Student: What is the target, and where does the binder sit?

Tutor: It is TsaE, a tRNA threonylcarbamoyladenosine biosynthesis protein from Rhodocyclales. The site is a strand with neighbouring loops and helices. Every structure and change in binding here is a prediction, not a measurement.

Student: The target sequence is: MRTFLPDEQSTLDAGSAIANLIRGAALFRPPGFQIRLVGDLGAGKTTLVRGVLRGLGYLGRVKSPTYPLLETYHVDSVTVAHFDLYRLEAPSGFAEAGFEEVFAGEGIRFVEWPDRAGSLLPPADWIVTLQAQPPEGRVLDISGLTTVGCDALAALKL

The starting minibinder, our first baseline, is: SNLRLPQTATMMLGGGLLKREIYYQPSEGASGNEIDAGTRFFVRLLYRERTEDYEIPIDDSNLDAEERLDVVFDQAEELLERFRRELEEELAQ

Folding the sequences together gives this model.
């Protein structure tokens, strides 16, 4: 799936649509659902996550956990893990932190800068690519990698 | 009254994990996950065997739920930054 998002609000709205899908298809049920976020700095990755969390009813602040490697949110009985692995120095740090356990069981996982974890990162259900399209737009591309991921993508309504 | 954990931040520092937990206690008589003037907010900072606990006072009774959470996040960020600096100074010794 490939679509154009003309501004920040449209990125937030795409996040809200994903939140509706997460609830409607119960994607948070074990074994959970992993979304990898690919794009340059400022491409809208964190804005998309903010849209999802707000769409689930989270009232708090959402920003990239650049210095923290992981932020975990509990909203509407859903656990959402948001990784930003930009500052991860080596894949071994991922294992030492016990982050592999976060991918077990219930939850939704967003992973920014997934290549930093190397092969220690479990297989994703979606890859989401955001590419800046000046002056303020971006192209959103979503690819399903698992049967569950492909089925969820077919049900997504932007 | 059950304590709820709305958000946790985790980072690595000096070979250990530094965590900041933000949680709340619903007001007496509240049902579900309501945030109101009686809701109490707490921050826990953890590094190895060290734990520091703080209650975040909210003095303005006219704030809505989002404004209360903004106050809590601002103070939690300040507490985390102070704790991190103290830990970095200790690790440099």
């Amino acid at each position: 799936m490939r679509t154009f998002l003309p501004d920040e609000q449209s990125t937030l709205d795409a996040g809200s649509a994903i939140a509706n899908l997460i609830r409607g298809a119960a994607l948070f049920r074990p074994p959970g659902f992993q979304i990898r976020l690919v794009g340059d700095l400022g491409a809208g990755k964190t804005t998309l996550v903010r849209g999802v969390l707000r769409g689930l009813g989270y009232l708090g602040r959402v920003k990239s956990p650049t210095y923290p490697l992981l932020e975990t949110y509990h909203v509407d009985s859903v656990t959402v893990a948001h990784f930003d692995l930009y500052r991860l120095e080596a894949p071994s740090g991922f294992a030492e932190a016990g982050f592999e356990e976060v991918f077990a069981g219930e939850g939704i996982r967003f992973v920014e800068w997934p290549d930093r974890a190397g092969s220690l990162l479990p297989p994703a259900d979606w890859i989401v690519t955001l590419q800046a399209q000046p002056p303020e737009g971006r192209v959103l591309d979503i690819s399903g990698l698992t049967t569950v991921g492909c089925d969820a993508l077919a049900a997504l309504k932007l | 009254s059950n304590l709820r954990l709305p958000q946790t931040a985790t980072m690595m520092l000096g070979g250990g994990l530094l965590k900041r937990e933000i949680y709340y206690q619903p007001s007496e008589g509240a049902s579900g996950n309501e945030i109101d003037a009686g809701t109490r907010f707490f921050v826990r900072l953890l590094y190895r065997e060290r734990t520091e606990d703080y209650e975040i006072p909210i003095d303005d009774s006219n704030l809505d739920a989002e404004e209360r959470l903004d106050v809590v996040f601002d103070q939690a960020e300040e507490l985390l930054e102070r704790f991190r600096r103290e830990l970095e100074e200790e690790l440099a010794q």

How do they meet?

Tutor: The binder's first strand pairs through backbone hydrogen bonds with the target strand running from Leu69 to His74. Its first helix lies against target Leu59, Gly60, Arg61, Lys63 and Tyr67.

Student: What happens with glutamine 7 to tyrosine plus aspartate 70 to tyrosine?

Tutor: This candidate is predicted to diminish binding greatly. In the baseline, binder Gln7 hydrogen-bonds to target Glu71, and binder Asp70 forms a salt bridge with target Arg61. Losing those polar partners may matter, but the candidate cannot be placed reliably, so its contacts are unknown.

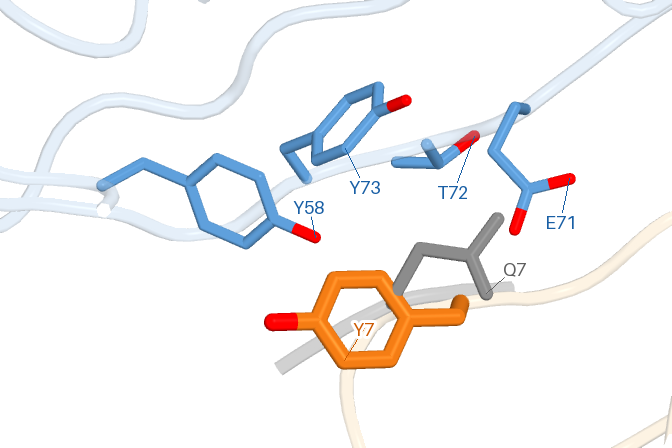
Glutamine 7 to tyrosine, with the old side chain gray, the new one orange, and target Tyr58, Glu71, Thr72 and Tyr73 blue. Throughout, dashed lines are the polar contacts of just the one model drawn; only those that persist from model to model count as bonds in the text.

Student: And arginine 84 to glutamate?

Tutor: Predicted binding is sharply diminished. Binder Arg84, in the helix, rests against target Tyr67, and no dependable complex emerges with glutamate. A long, positive side chain probably suits that aromatic ring better than a shorter, negative one.

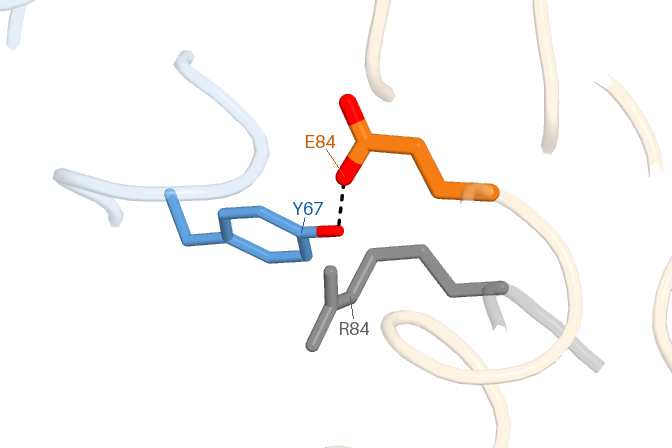
Arginine 84 to glutamate beside target Tyr67.

Student: What about aspartate 70 to asparagine?

Tutor: That mutation is predicted to diminish binding. The salt bridge to target Arg61 gives way to a glancing contact. Asparagine is similar in size but neutral, which suggests that the charge matters.

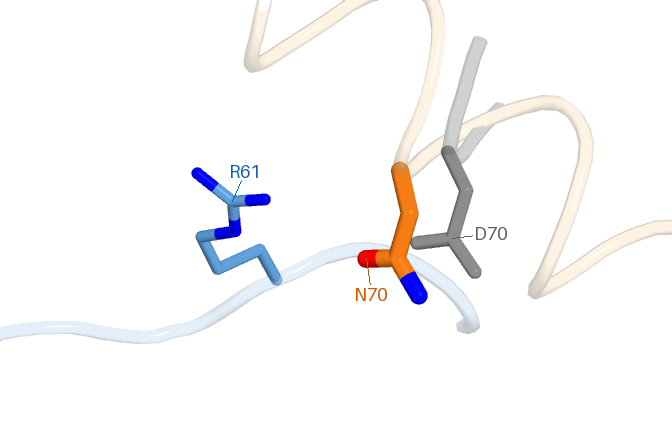
Aspartate 70 to asparagine beside target Arg61.

Student: How does phenylalanine 73 to proline fare?

Tutor: It is expected to diminish binding severely. Binder Phe73 lies over target Gly60 and Arg61, whereas the proline candidate has no trustworthy placement. Proline removes the aromatic surface and may also distort the helix.

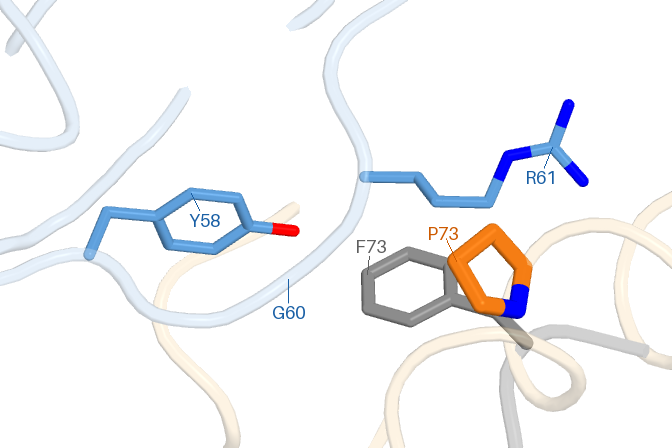
Phenylalanine 73 to proline, with target Tyr58, Gly60 and Arg61.

Student: What of methionine 12 to histidine with glutamate 66 to tryptophan?

Tutor: Together they are predicted to diminish binding greatly. Binder Met12 touches target Ala97, and binder Glu66 grazes target Leu59. The rings may fit poorly, but the new arrangement is uncertain, and neither mutation can be singled out.

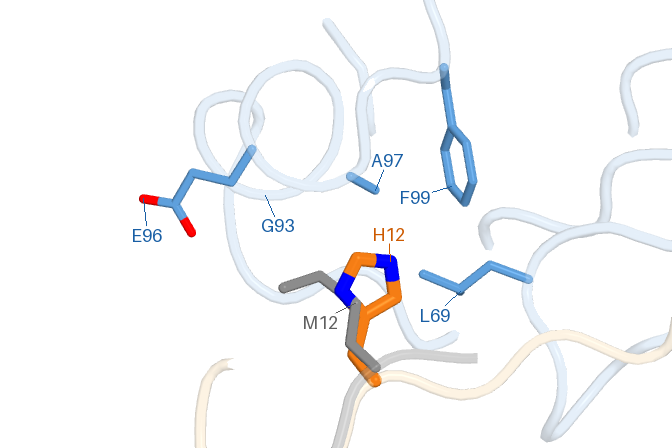
Methionine 12 to histidine, overlaid on the baseline pose, near target Leu69, Glu96, Ala97 and Phe99.

Student: And alanine 65 to phenylalanine with leucine 69 to glutamine?

Tutor: Modelled binding is again much diminished. Binder Phe65 leans on target Leu59, which alanine only brushed. Binder Gln69 trades leucine's nonpolar contact with that residue for hydrogen bonds to the backbone of target Leu59 and Arg61. Despite some gains elsewhere, binder Thr10 loses target Phe99 and binder Phe73 loses target Gly60. The new bonds apparently do not repay the lost packing.

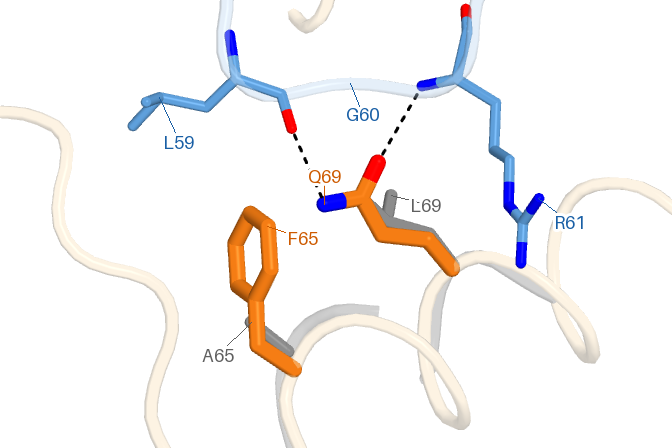
Leucine 69 to glutamine and alanine 65 to phenylalanine, with the old binder overlaid on the new pose, near target Leu59, Gly60 and Arg61.

Student: What does alanine 9 to glutamine do?

Tutor: It leaves predicted binding essentially unchanged. Binder Gln9 keeps alanine's contacts with target Pro68 and Glu71 and adds a hydrogen bond to the latter. That bond may only offset the cost of shedding water. The baseline keeps alanine.

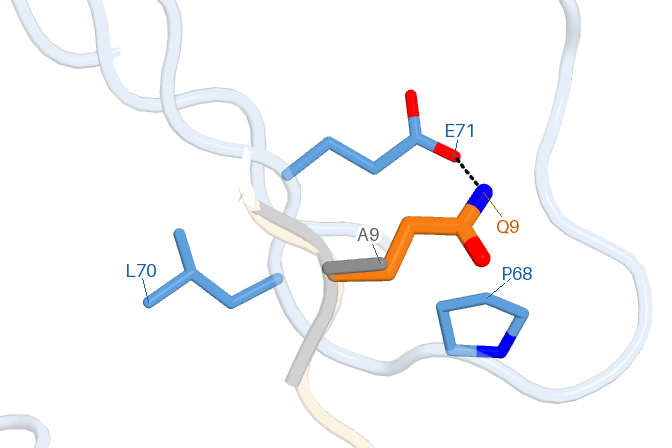
Alanine 9 to glutamine, with target Pro68, Leu70 and Glu71.

Student: And glutamine 7 to tyrosine alone?

Tutor: It is predicted to diminish binding. Binder Tyr7 stays against target Tyr73 and reaches target Tyr58, but gives up the hydrogen bond to target Glu71, which may be worth more than the added aromatic contact. The decline is smaller than when binder Asp70 changes too.

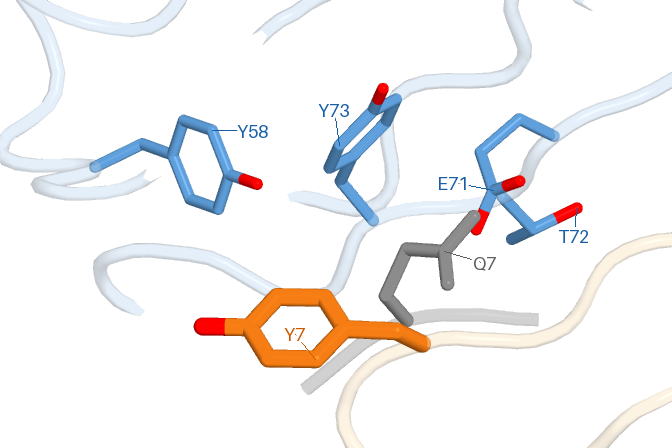
Glutamine 7 to tyrosine among target Tyr58, Glu71, Thr72 and Tyr73.

Student: How about alanine 65 to leucine with leucine 69 to lysine?

Tutor: This candidate greatly diminishes computed binding. Binder Leu65 finds no lasting partner, while binder Lys69 keeps target Leu59 but loses Gly60. A backbone bond from binder Thr10 to target Leu69 also disappears. Both polar replacements hint that binder position 69 prefers a nonpolar residue, though each comes with a mutation at 65.

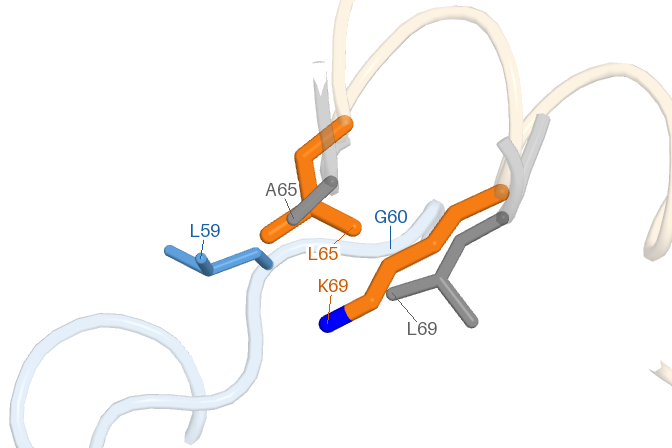
Leucine 69 to lysine and alanine 65 to leucine, near target Leu59 and Gly60.

Student: What follows from aspartate 74 to glutamate with glutamate 88 to aspartate?

Tutor: The pair is predicted to diminish binding strongly. Binder Asp74 forms a salt bridge with target Arg61 that Glu74 fails to keep, and binder position 88 has no stable target contact either way. Side-chain length at 74 is the likelier cause, although it is not isolated.

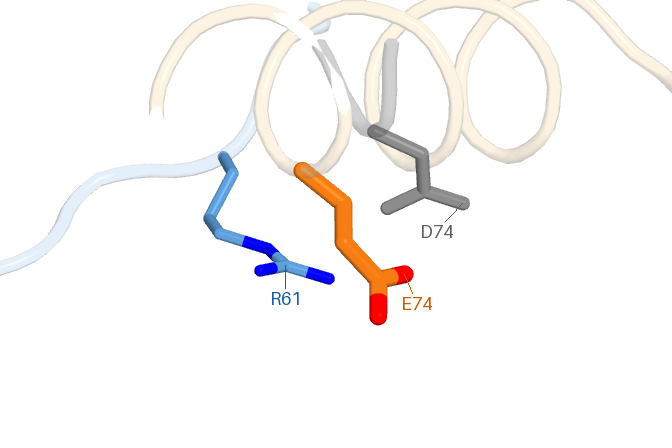
Aspartate 74 to glutamate, with target Arg61.

Student: And leucine 5 to proline?

Tutor: That is predicted to boost binding greatly, and the candidate becomes the baseline. Both side chains rest against target His74, so the contacts do not explain the gain. Proline might hold the start of the strand in a suitable shape.

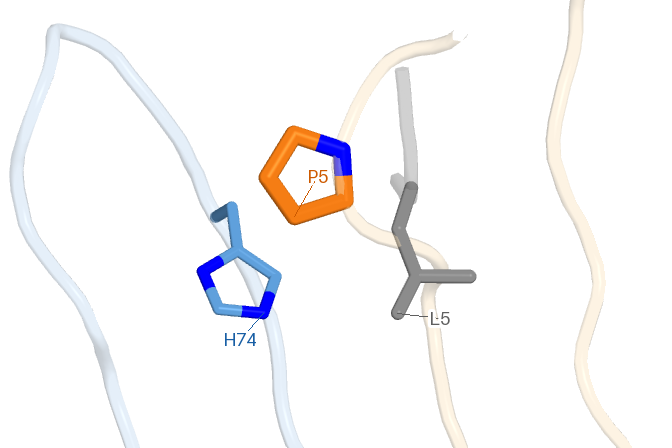
Leucine 5 to proline beside target His74.

Student: What about alanine 9 to arginine with glutamate 81 to valine?

Tutor: Against the new baseline, predicted binding is heavily diminished. Binder Arg9 retains target Pro68 and Glu71 and adds a salt bridge to the latter, while neither residue at binder position 81 engages the target steadily. These contacts leave the loss unexplained. Arginine's bulk or valine's weak helix preference could contribute.

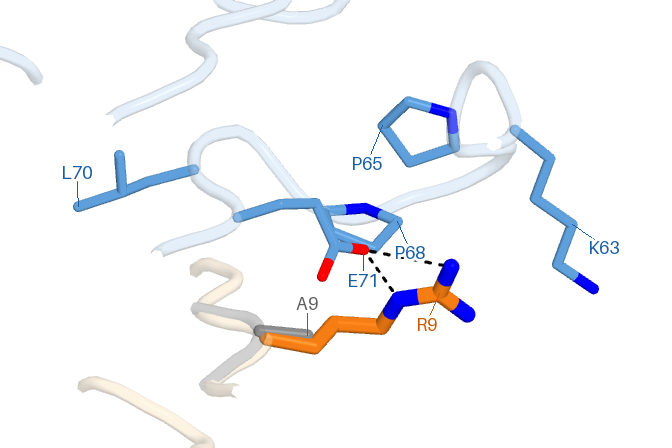
Alanine 9 to arginine, with target Lys63, Pro68, Leu70 and Glu71.

Student: How do proline 6 to tyrosine and isoleucine 58 to valine fare?

Tutor: They are predicted to boost binding by a large margin, and both join the baseline. Binder Pro6, backbone-bonded to target His74 at the start, only skims target Thr72 and His74 once Pro5 is present. Binder Tyr6 restores that bond, lies against target Tyr58 and hydrogen-bonds to the backbone of target Leu59 and Gly60, though binder Met11 loses target Tyr67. Binder position 58, in a loop, has no persistent target contact before or after. Tyrosine is thus the plausible driver, but no candidate separates the mutations.

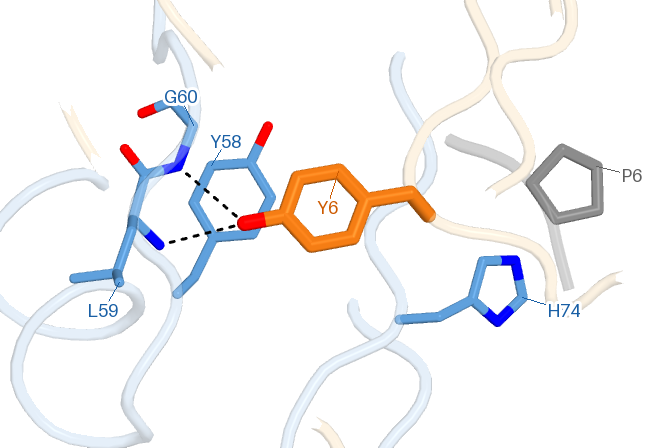
Proline 6 to tyrosine, with target Tyr58, Leu59, Gly60 and His74.

Student: And threonine 8 to serine with leucine 17 to proline?

Tutor: Predicted binding stays about level, so neither is kept. Binder Ser8 preserves the backbone bond to target Thr72, and binder Pro17 touches target Ala97 as leucine does. Keeping these contacts may explain the tolerance, even though binder Leu69 and Phe73 slip off target Gly60.

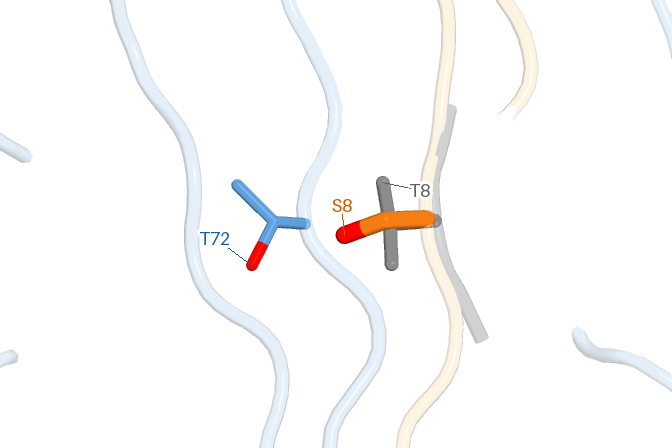
Threonine 8 to serine beside target Thr72.

Student: What does asparagine 2 to proline do?

Tutor: It makes no appreciable difference to predicted binding, and the baseline stands. Neither residue in this binder loop holds a contact with the target, which probably explains why.

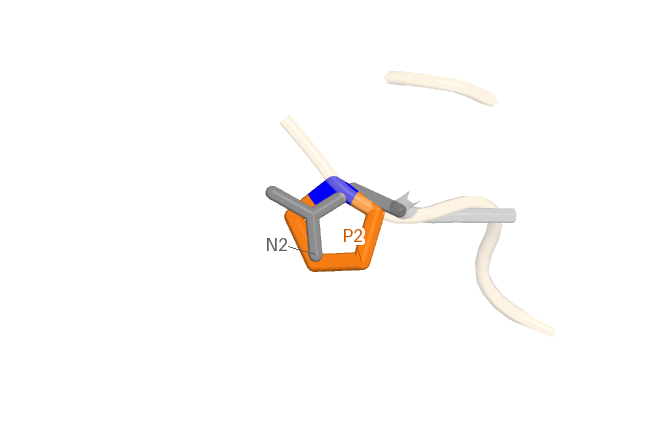
Asparagine 2 to proline, with no target residue near enough to draw.

Student: Which design is best overall?

Tutor: The one carrying leucine 5 to proline, proline 6 to tyrosine and isoleucine 58 to valine, which together are predicted to boost binding greatly over the start. Its interface is modelled with confidence, and its sequence is: SNLRPYQTATMMLGGGLLKREIYYQPSEGASGNEIDAGTRFFVRLLYRERTEDYEIPVDDSNLDAEERLDVVFDQAEELLERFRRELEEELAQ

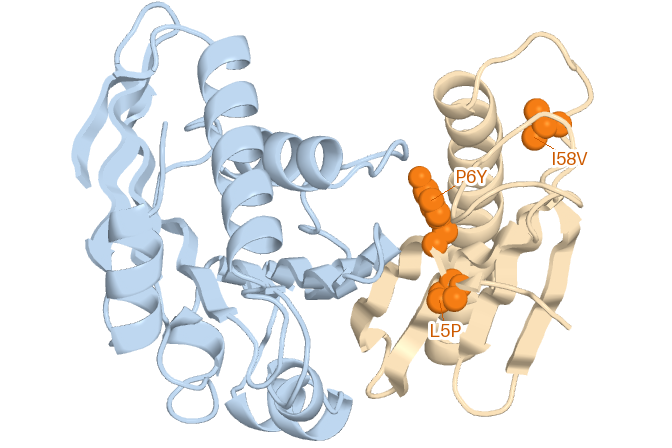
The final complex, with the target pale blue, the binder pale orange and the side chains that differ from the start as orange spheres.

Student: So what does this target want from a binder?

Tutor: The predictions favor a binder strand whose positions 6, 8 and 10 pair with the target's backbone. Along it, they favor proline at 5 against target His74, probably tyrosine at 6 reaching target Tyr58 through Gly60, and glutamine at 7 for target Glu71. Alanine suffices at 9.

On the binder helix, they favor nonpolar Leu69 and Phe73 over the target loop from Leu59 to Arg61, short acidic side chains at 70 and 74 for target Arg61, and arginine at 84 against target Tyr67. The final model also pairs binder Glu77 with target Arg61 and Lys63, and binder Glu66 with target Arg54.

They disfavor neutralizing binder position 70, reversing the charge at 84, proline at 73 and tyrosine at 7. Less certainly, since the evidence comes from paired mutations, they disfavor polar residues at 69 and a longer acid at 74. An extra hydrogen bond or salt bridge does not by itself ensure better predicted binding.